Biochemist: The target is a cupin type-2 domain-containing protein from Bacillota.

Target sequence: MQVVTVNKIRKEDRPGITMKTIFDESIIEGGRTMMGTVSIPAGARIPIEGFGAHEQDEYGLVLKGSILTMSGGKEYRVSSGQATFIPRGEEHWAYNDGQEDCEIVWILVNR

Starting antibody Fv: VH: QVQLVQSGAEVKKPGASVKVSCKASGYIFKFLFINWMRQAPGQGLEWMGWIVAKDGETTYADKFQGRVTFTLDTSISTAYMELSRLRSDDTAVYYCARLRQSWFGFITADIWGQGTLVTVSS VL: DVVMTQSPLSLPVTLGQPASISCRSSQSVSWTKSTTGLHWYLQKPGQSPQLLIYEASKRFSGVPDRFSGSGSGTDFTLKISRVEAEDVGVYYCMQSLKSPFTFGQGTKLEIK

Predicted structure:
């Protein structure tokens, strides 16, 4: 078992948000899974405009706050205690229209 | 359409400072991440750093730390790059560019200003 | 700093023939095995750089499909299937995984 203190992890070089990779694919030889966190400040949108997409399946769990998201052409509000699944290639964006940081655990899985 | 329009060419003496402007139009300025690059004559591109238009957070490449300052005037949707204590090897075309970010994608510079030639000569 | 090394630095090509440009990084610029912070730019004579390929293999909007990118980790390739006169200029790879962001030296493509 490996234990990591997330507060001690260096954030990724991404402006406007706090993103941390906890475990990358190299934790296991031939690994396909990454795990991390993101904190999205009030008023922040990801991406800044348009949509994002990626080749990994994405699992998410909102730990704190809420996020307004568009995914696969449908709008959702995802709040603390709710989990999400976004299949690879699905276009999405997220916007924190609240007044506090939104904190999310994310997991990316290569098929 | 997003456009970035930069200030005109400048000629400076060694030891002086230069301030290059980059005006954004066709976009909400506070959502921009502005990247600054330069290109010496006949040479490649060099990254100088970025500024986040929302809050003015800056990152400077170590080479320019202490000599470069990025600032904003949000009332006119304009970013500025100021380089001090100019030397002849600071002669270059200076570019601003919008950084594009996605949730798990990488930051790329997808819209560039036209460039500003700064010539430093005695 | 991540050093980006391009080859060749000069690439004379006959119109209508394929071209290939290599970019190698001193460290991996892949965040995952399939997601990389490597991008390709073209600077046409007298112009600002323009984005061609982002994240190693994704064509930017409006870029002709004769341009393609491939690679992961430390080794990347830009290919032009049939060179046209408008493709003349200097091609740069750039990494944006680790600060400071860095560019290759450039590859000057010319019609011979």

All structures and binding outcomes here are computational predictions, and none has been measured.

What's the likely effect of H:tryptophan 103 to leucine with L:serine 99 to threonine? I number each chain sequentially, with H: for heavy, L: for light and no prefix for the target.

Structural biologist: Likely a gain in binding, so this becomes the incumbent, our best design so far. H:Trp103 packs against Ile40, Ile46, Ala94 and Ile104, whereas leucine meets Pro47, Gly52, Ala53 and His92. L:Thr99 keeps the backbone hydrogen bond to Asp13 and adds side-chain bonding and packing there. Either replacement could be responsible.

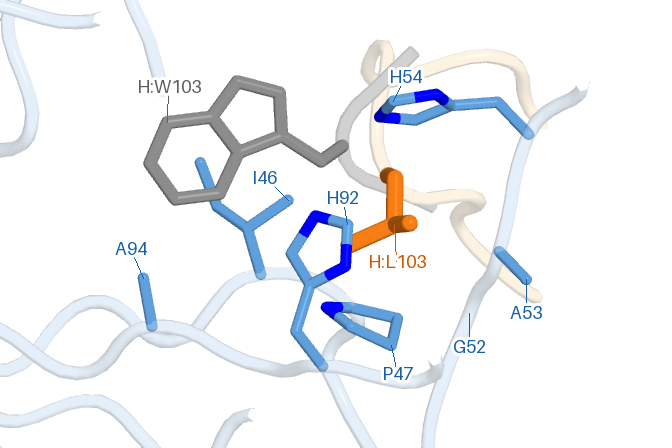
H:tryptophan 103 to leucine, with the old side chain gray, the new one orange, and target residues including Ile46, Pro47 and His92 blue. These views use one predicted model apiece and draw its polar contacts as dashes; the text counts only contacts that most of the models share.

Biochemist: Would H:valine 52 to leucine with H:phenylalanine 104 to serine be worth keeping?

Structural biologist: No, predicted binding declines. Serine keeps the backbone bond to Arg14 but loses the ring's packing against His54 and Leu108, while H:Leu52 only grazes Pro15, where valine rests. Either loss of packing could hurt.

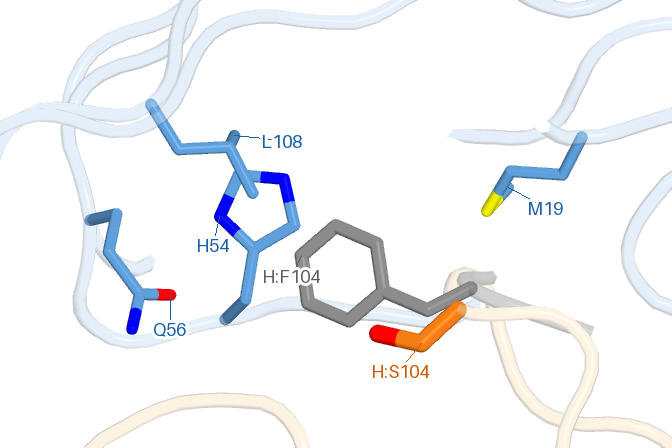
H:phenylalanine 104 to serine, with Met19, His54 and Leu108.

Biochemist: Does L:lysine 33 to asparagine with L:serine 34 to asparagine gain affinity?

Structural biologist: No, predicted affinity is about the same, so the incumbent stays. L:Asn33 loses the backbone bond to Glu25, and L:Asn34 bonds to Asn110 instead of Gln56. These polar contacts seem adaptable.

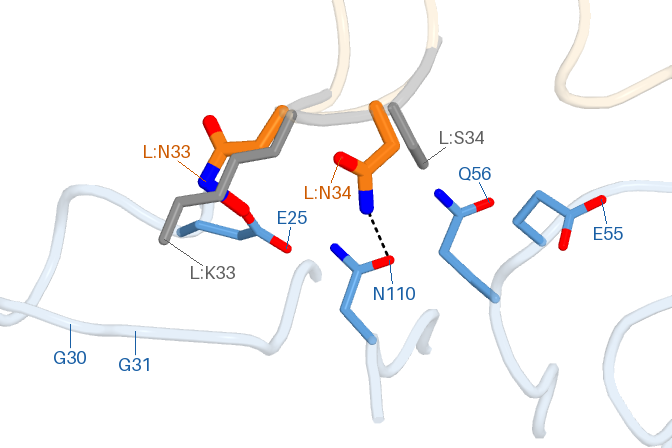
L:lysine 33 and L:serine 34, each to asparagine, with Glu25, Gln56 and Asn110.

Biochemist: Would H:phenylalanine 104 to tyrosine with L:lysine 33 to arginine make the binder better?

Structural biologist: Probably not; it looks unchanged. Tyrosine retains the ring packing and adds hydrogen bonds to His54 and Glu58. Arginine forms a salt bridge with Glu25 but approaches the similarly charged Arg32. New polar bonds may only repay the cost of displacing water.

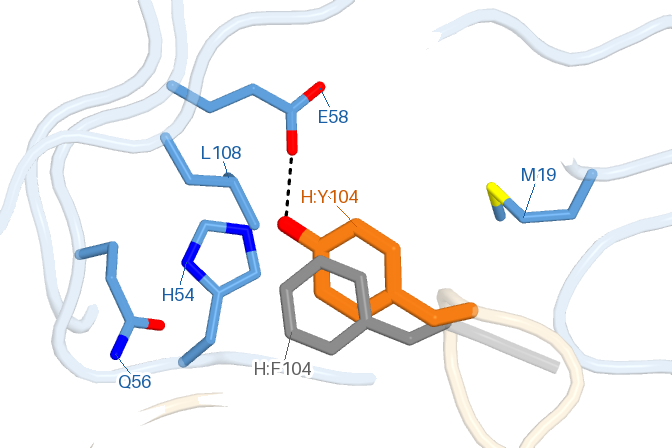
H:phenylalanine 104 to tyrosine, with His54, Glu58 and Leu108.

Biochemist: What's the likely effect of L:lysine 33 to arginine alone?

Structural biologist: Likely no real change. The backbone bond to Glu25 persists, and repulsion from Arg32 may offset a new bond to the Gly31 backbone. This suggests that the tyrosine in the previous trial is roughly neutral too.

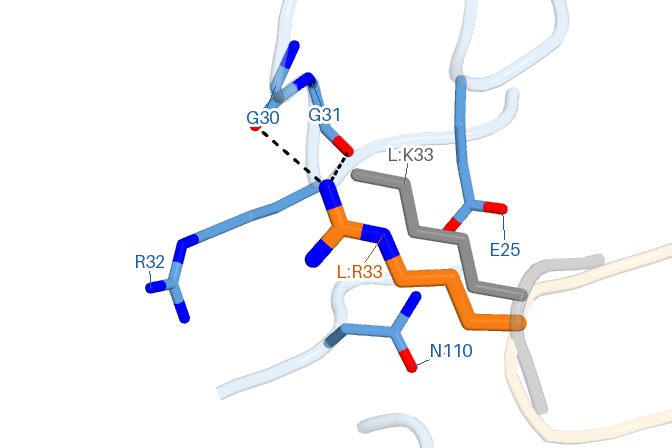
L:lysine 33 to arginine, with Glu25, Gly31 and Arg32.

Biochemist: If H:phenylalanine 33 to isoleucine were adopted, would it be worth keeping?

Structural biologist: Yes, predicted binding improves, and it joins the incumbent. This CDR-H1 position keeps Pro15 but releases Ile48. H:Tyr27 shifts from Glu49 to Ile48, H:Phe31 moves from Ile48 to Gly43, and H:Val52 gains Gly16. The smaller side chain may let its neighbours settle better.

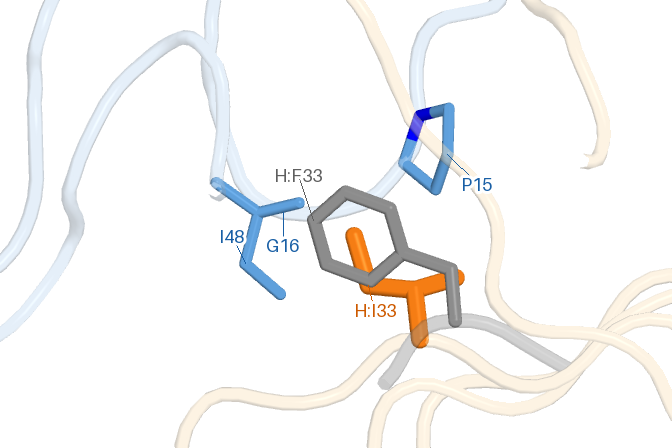
H:phenylalanine 33 to isoleucine, with Pro15, Gly16 and Ile48.

Biochemist: Is L:lysine 58 to phenylalanine a gain-of-affinity replacement?

Structural biologist: No, computed affinity hardly moves. This CDR-L2 lysine donates a hydrogen bond to the Ala53 backbone, while phenylalanine finds no lasting partner. The bond appears dispensable, though lysine stays.

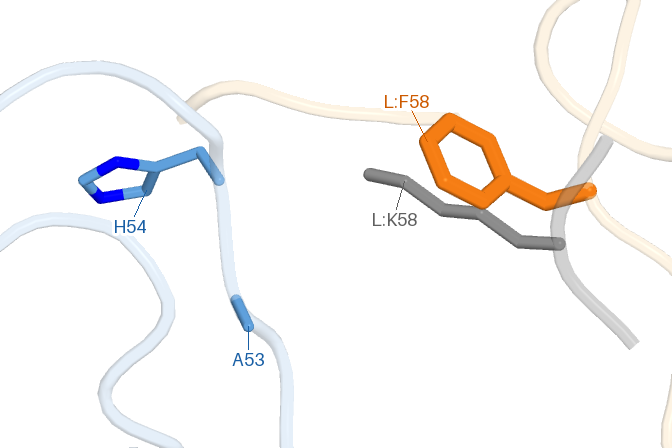
L:lysine 58 to phenylalanine, with Ala53 and His54.

Biochemist: Would H:lysine 54 to leucine make the binder better?

Structural biologist: Probably, yes, and it is carried forward. In CDR-H2, lysine's bond to the Ala42 backbone gives way to leucine lying against Gly43 and Ala44, while H:Phe31 moves onto Arg45 and Tyr95. Glycine and alanine plausibly offer a shallow surface that suits a nonpolar side chain.

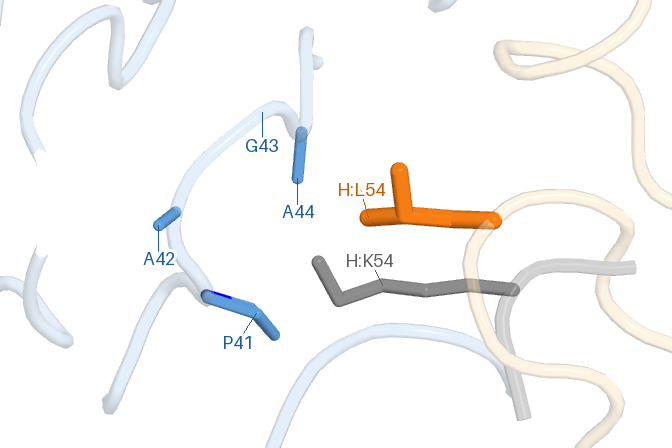
H:lysine 54 to leucine, with Ala42, Gly43 and Ala44.

Biochemist: What should we expect from H:glycine 105 to glutamine?

Structural biologist: Likely no real change. Glycine's backbone bonds to Arg14, whereas glutamine packs against Ala53 and bonds to its backbone. H:Gln101 also loses Ile46. It looks like an even trade within CDR-H3, and glycine remains.

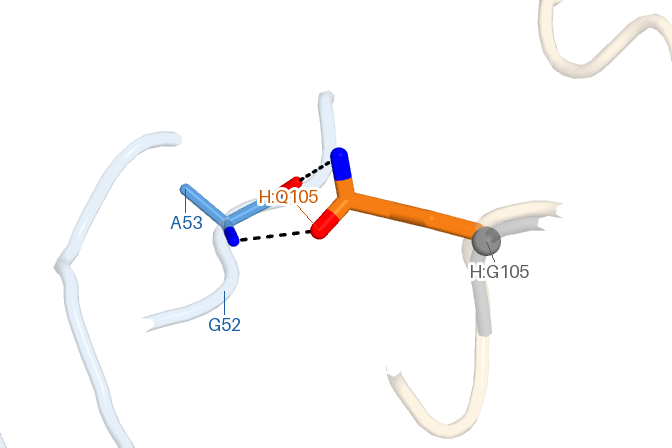
H:glycine 105 to glutamine, with Gly52 and Ala53.

Biochemist: Would H:phenylalanine 31 to histidine with H:leucine 54 to tryptophan be worth adopting?

Structural biologist: No, modelled binding declines. Histidine only brushes Arg45 and Tyr95, where phenylalanine packs. Tryptophan keeps Gly43 and Ala44 and adds a bond to the Gly16 backbone, but H:Gln101 loses Ile46 and H:Ser102 loses its backbone bond to Arg14. The added bulk might displace CDR-H3, though this trial cannot separate the replacements.

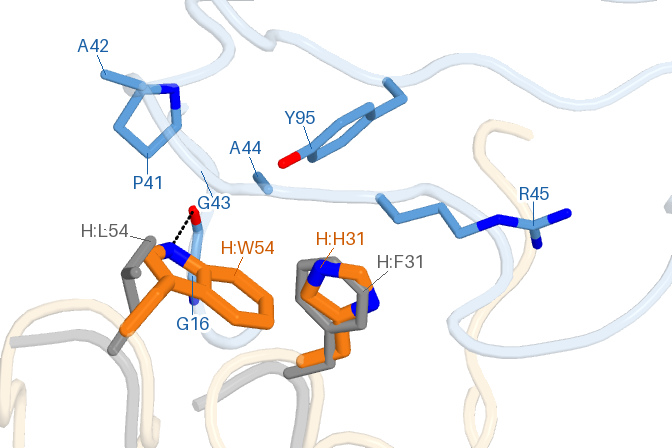
H:leucine 54 to tryptophan and H:phenylalanine 31 to histidine, with Gly16, Gly43, Arg45 and Tyr95.

Biochemist: Does H:leucine 32 to isoleucine raise affinity?

Structural biologist: No, predicted affinity is essentially unchanged. Leucine only skims Ile48, and isoleucine makes no consistent contact, while H:Phe31 picks up Ile48. There seems to be little to lose in this conservative swap.

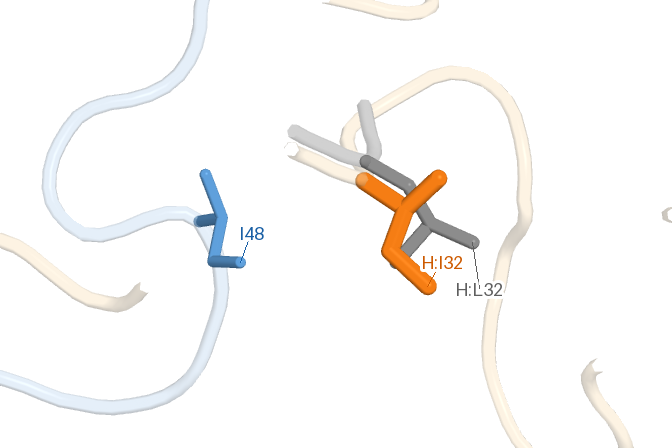
H:leucine 32 to isoleucine, with Ile48.

Biochemist: Would H:phenylalanine 31 to glutamate improve the binder?

Structural biologist: Probably not; it looks much the same. Glutamate leaves Arg45 and Tyr95 for Ile48. H:Leu32 and H:Arg100 also settle against Ile48, and H:Leu54 reaches Pro41, perhaps compensating. The ring thus seems optional, which casts some suspicion on tryptophan in the earlier pairing with histidine.

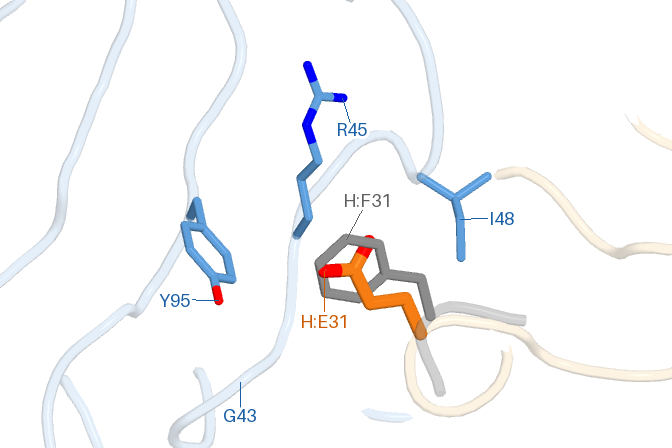
H:phenylalanine 31 to glutamate, with Arg45, Ile48 and Tyr95.

Biochemist: What's the likely effect of returning H:leucine 103 to tryptophan?

Structural biologist: Likely no real change, so leucine stays. In the incumbent it now lies against Met19, Val38 and Ile46. Tryptophan covers Val38, Ile40, Ile46, Ala94 and Ile104, but H:Ser102 loses its bond to Arg14. This hydrophobic patch apparently accepts either. That hints at L:Thr99 behind the first trial's gain, although the surrounding sequence has since changed.

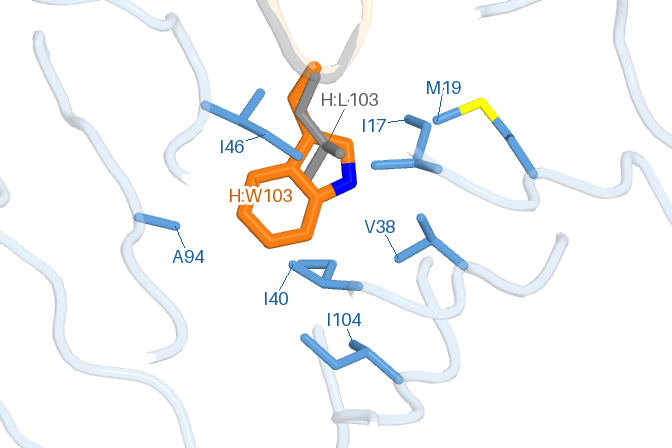
H:leucine 103 to tryptophan, with Met19, Val38, Ile40 and Ile46.

Biochemist: If H:phenylalanine 106 to glutamine and H:isoleucine 107 to proline were adopted, would they be worth keeping?

Structural biologist: Yes, predicted binding improves, and both enter the incumbent. H:Phe106 has no stable target contact, and glutamine scarcely reaches Arg14. Proline rests on Pro15 as isoleucine does. The contacts don't explain the gain; proline might stiffen CDR-H3, but neither replacement is tried alone.

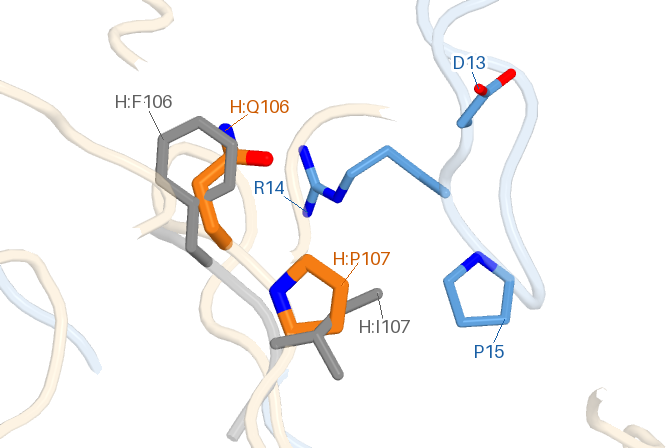
H:isoleucine 107 to proline and H:phenylalanine 106 to glutamine, with Asp13, Arg14 and Pro15.

Biochemist: Is H:phenylalanine 31 to tyrosine a gain-of-affinity replacement?

Structural biologist: No, expected affinity stays level. Tyrosine preserves the packing against Arg45 and Tyr95 and adds Ile48. As with glutamate, the position seems tolerant, and phenylalanine remains.

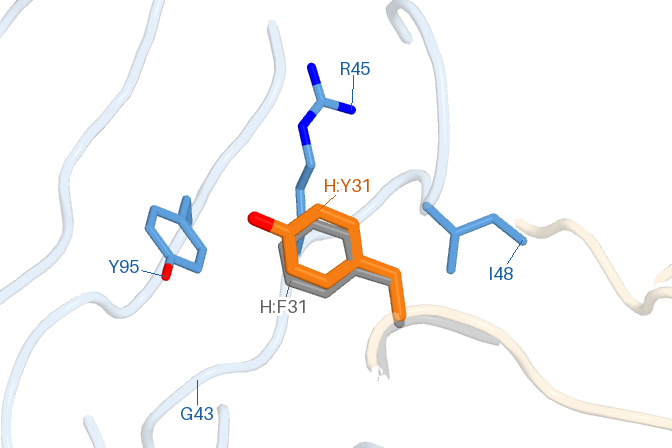
H:phenylalanine 31 to tyrosine, with Arg45, Ile48 and Tyr95.

Biochemist: Would H:glutamine 101 to isoleucine make the binder better?

Structural biologist: Probably not; it looks worse. Glutamine hydrogen-bonds to Arg14 and the Pro15 backbone while packing against Pro15 and Ile46. Isoleucine merely leans on Arg14. H:Ser102, H:Pro107 and L:Trp31 also lose contacts, though H:Glu57 gains a salt bridge to Lys11. The amide probably anchors CDR-H3 to this target loop in a way a hydrocarbon cannot.

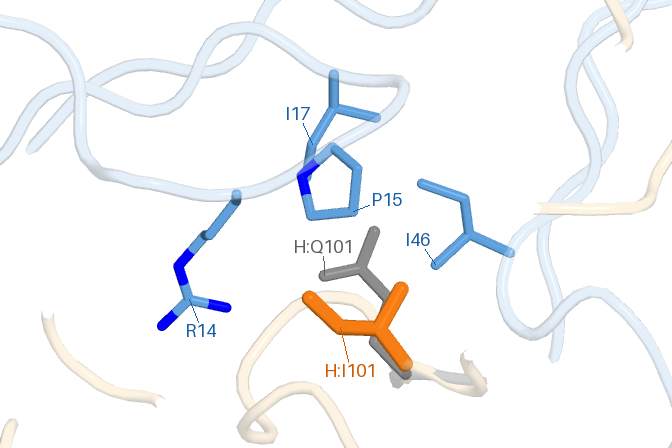
H:glutamine 101 to isoleucine, with Arg14, Pro15 and Ile46.

Biochemist: What's the likely effect of H:leucine 32 to arginine?

Structural biologist: Likely a large loss in binding. Arginine packs against Ile48, which leucine only skims, but H:Arg98 loses Ile48, H:Phe31 loses Arg45, and H:Gln101 loses its bond to Arg14. Since isoleucine is tolerated here, I infer that arginine's length or charge disturbs its neighbours.

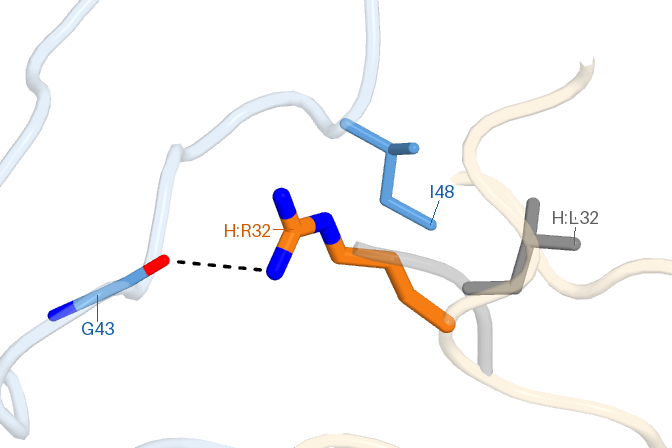
H:leucine 32 to arginine, with Gly43 and Ile48.

Biochemist: Which design comes out best overall?

Structural biologist: The incumbent carrying H:Ile33, H:Leu54, H:Leu103, H:Gln106, H:Pro107 and L:Thr99. It is predicted to bind far better than the start, and its interface is modelled with confidence.

Its sequence: VH: QVQLVQSGAEVKKPGASVKVSCKASGYIFKFLIINWMRQAPGQGLEWMGWIVALDGETTYADKFQGRVTFTLDTSISTAYMELSRLRSDDTAVYYCARLRQSLFGQPTADIWGQGTLVTVSS VL: DVVMTQSPLSLPVTLGQPASISCRSSQSVSWTKSTTGLHWYLQKPGQSPQLLIYEASKRFSGVPDRFSGSGSGTDFTLKISRVEAEDVGVYYCMQSLKTPFTFGQGTKLEIK

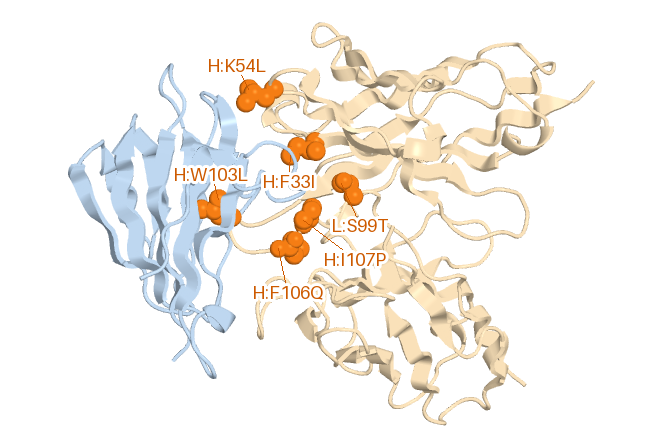
The whole final complex, with the target pale blue, the binder pale orange, and side chains that differ from the start as orange spheres.

Biochemist: What does this target want from a binder?

Structural biologist: The predictions favor a polar and nonpolar grip on the loop from Asp13 to Gly16. H:Gln101 and the CDR-H3 backbone hydrogen-bond to Arg14, L:Thr99 bonds to Asp13, and H:Ile33, H:Trp50, H:Val52 and H:Pro107 surround Pro15. At H:33, isoleucine is preferred to phenylalanine.

On the target's strands they favor hydrophobic side chains: leucine or tryptophan at H:103, an aromatic ring at H:104, and leucine over lysine at H:54. L:Trp31 against Met34, Trp106 and Leu108, and the salt bridge from H:Arg98 to Glu49, also feature in the model, though neither is varied.

They offer little reward for the alternatives tried at H:31, H:105, L:33, L:34 or L:58, even where new contacts form. They caution against pairing H:Leu52 with H:Ser104, or H:His31 with H:Trp54, against trading the H:Gln101 amide for isoleucine, and most strongly against arginine at H:32, where a modest aliphatic side chain fits better.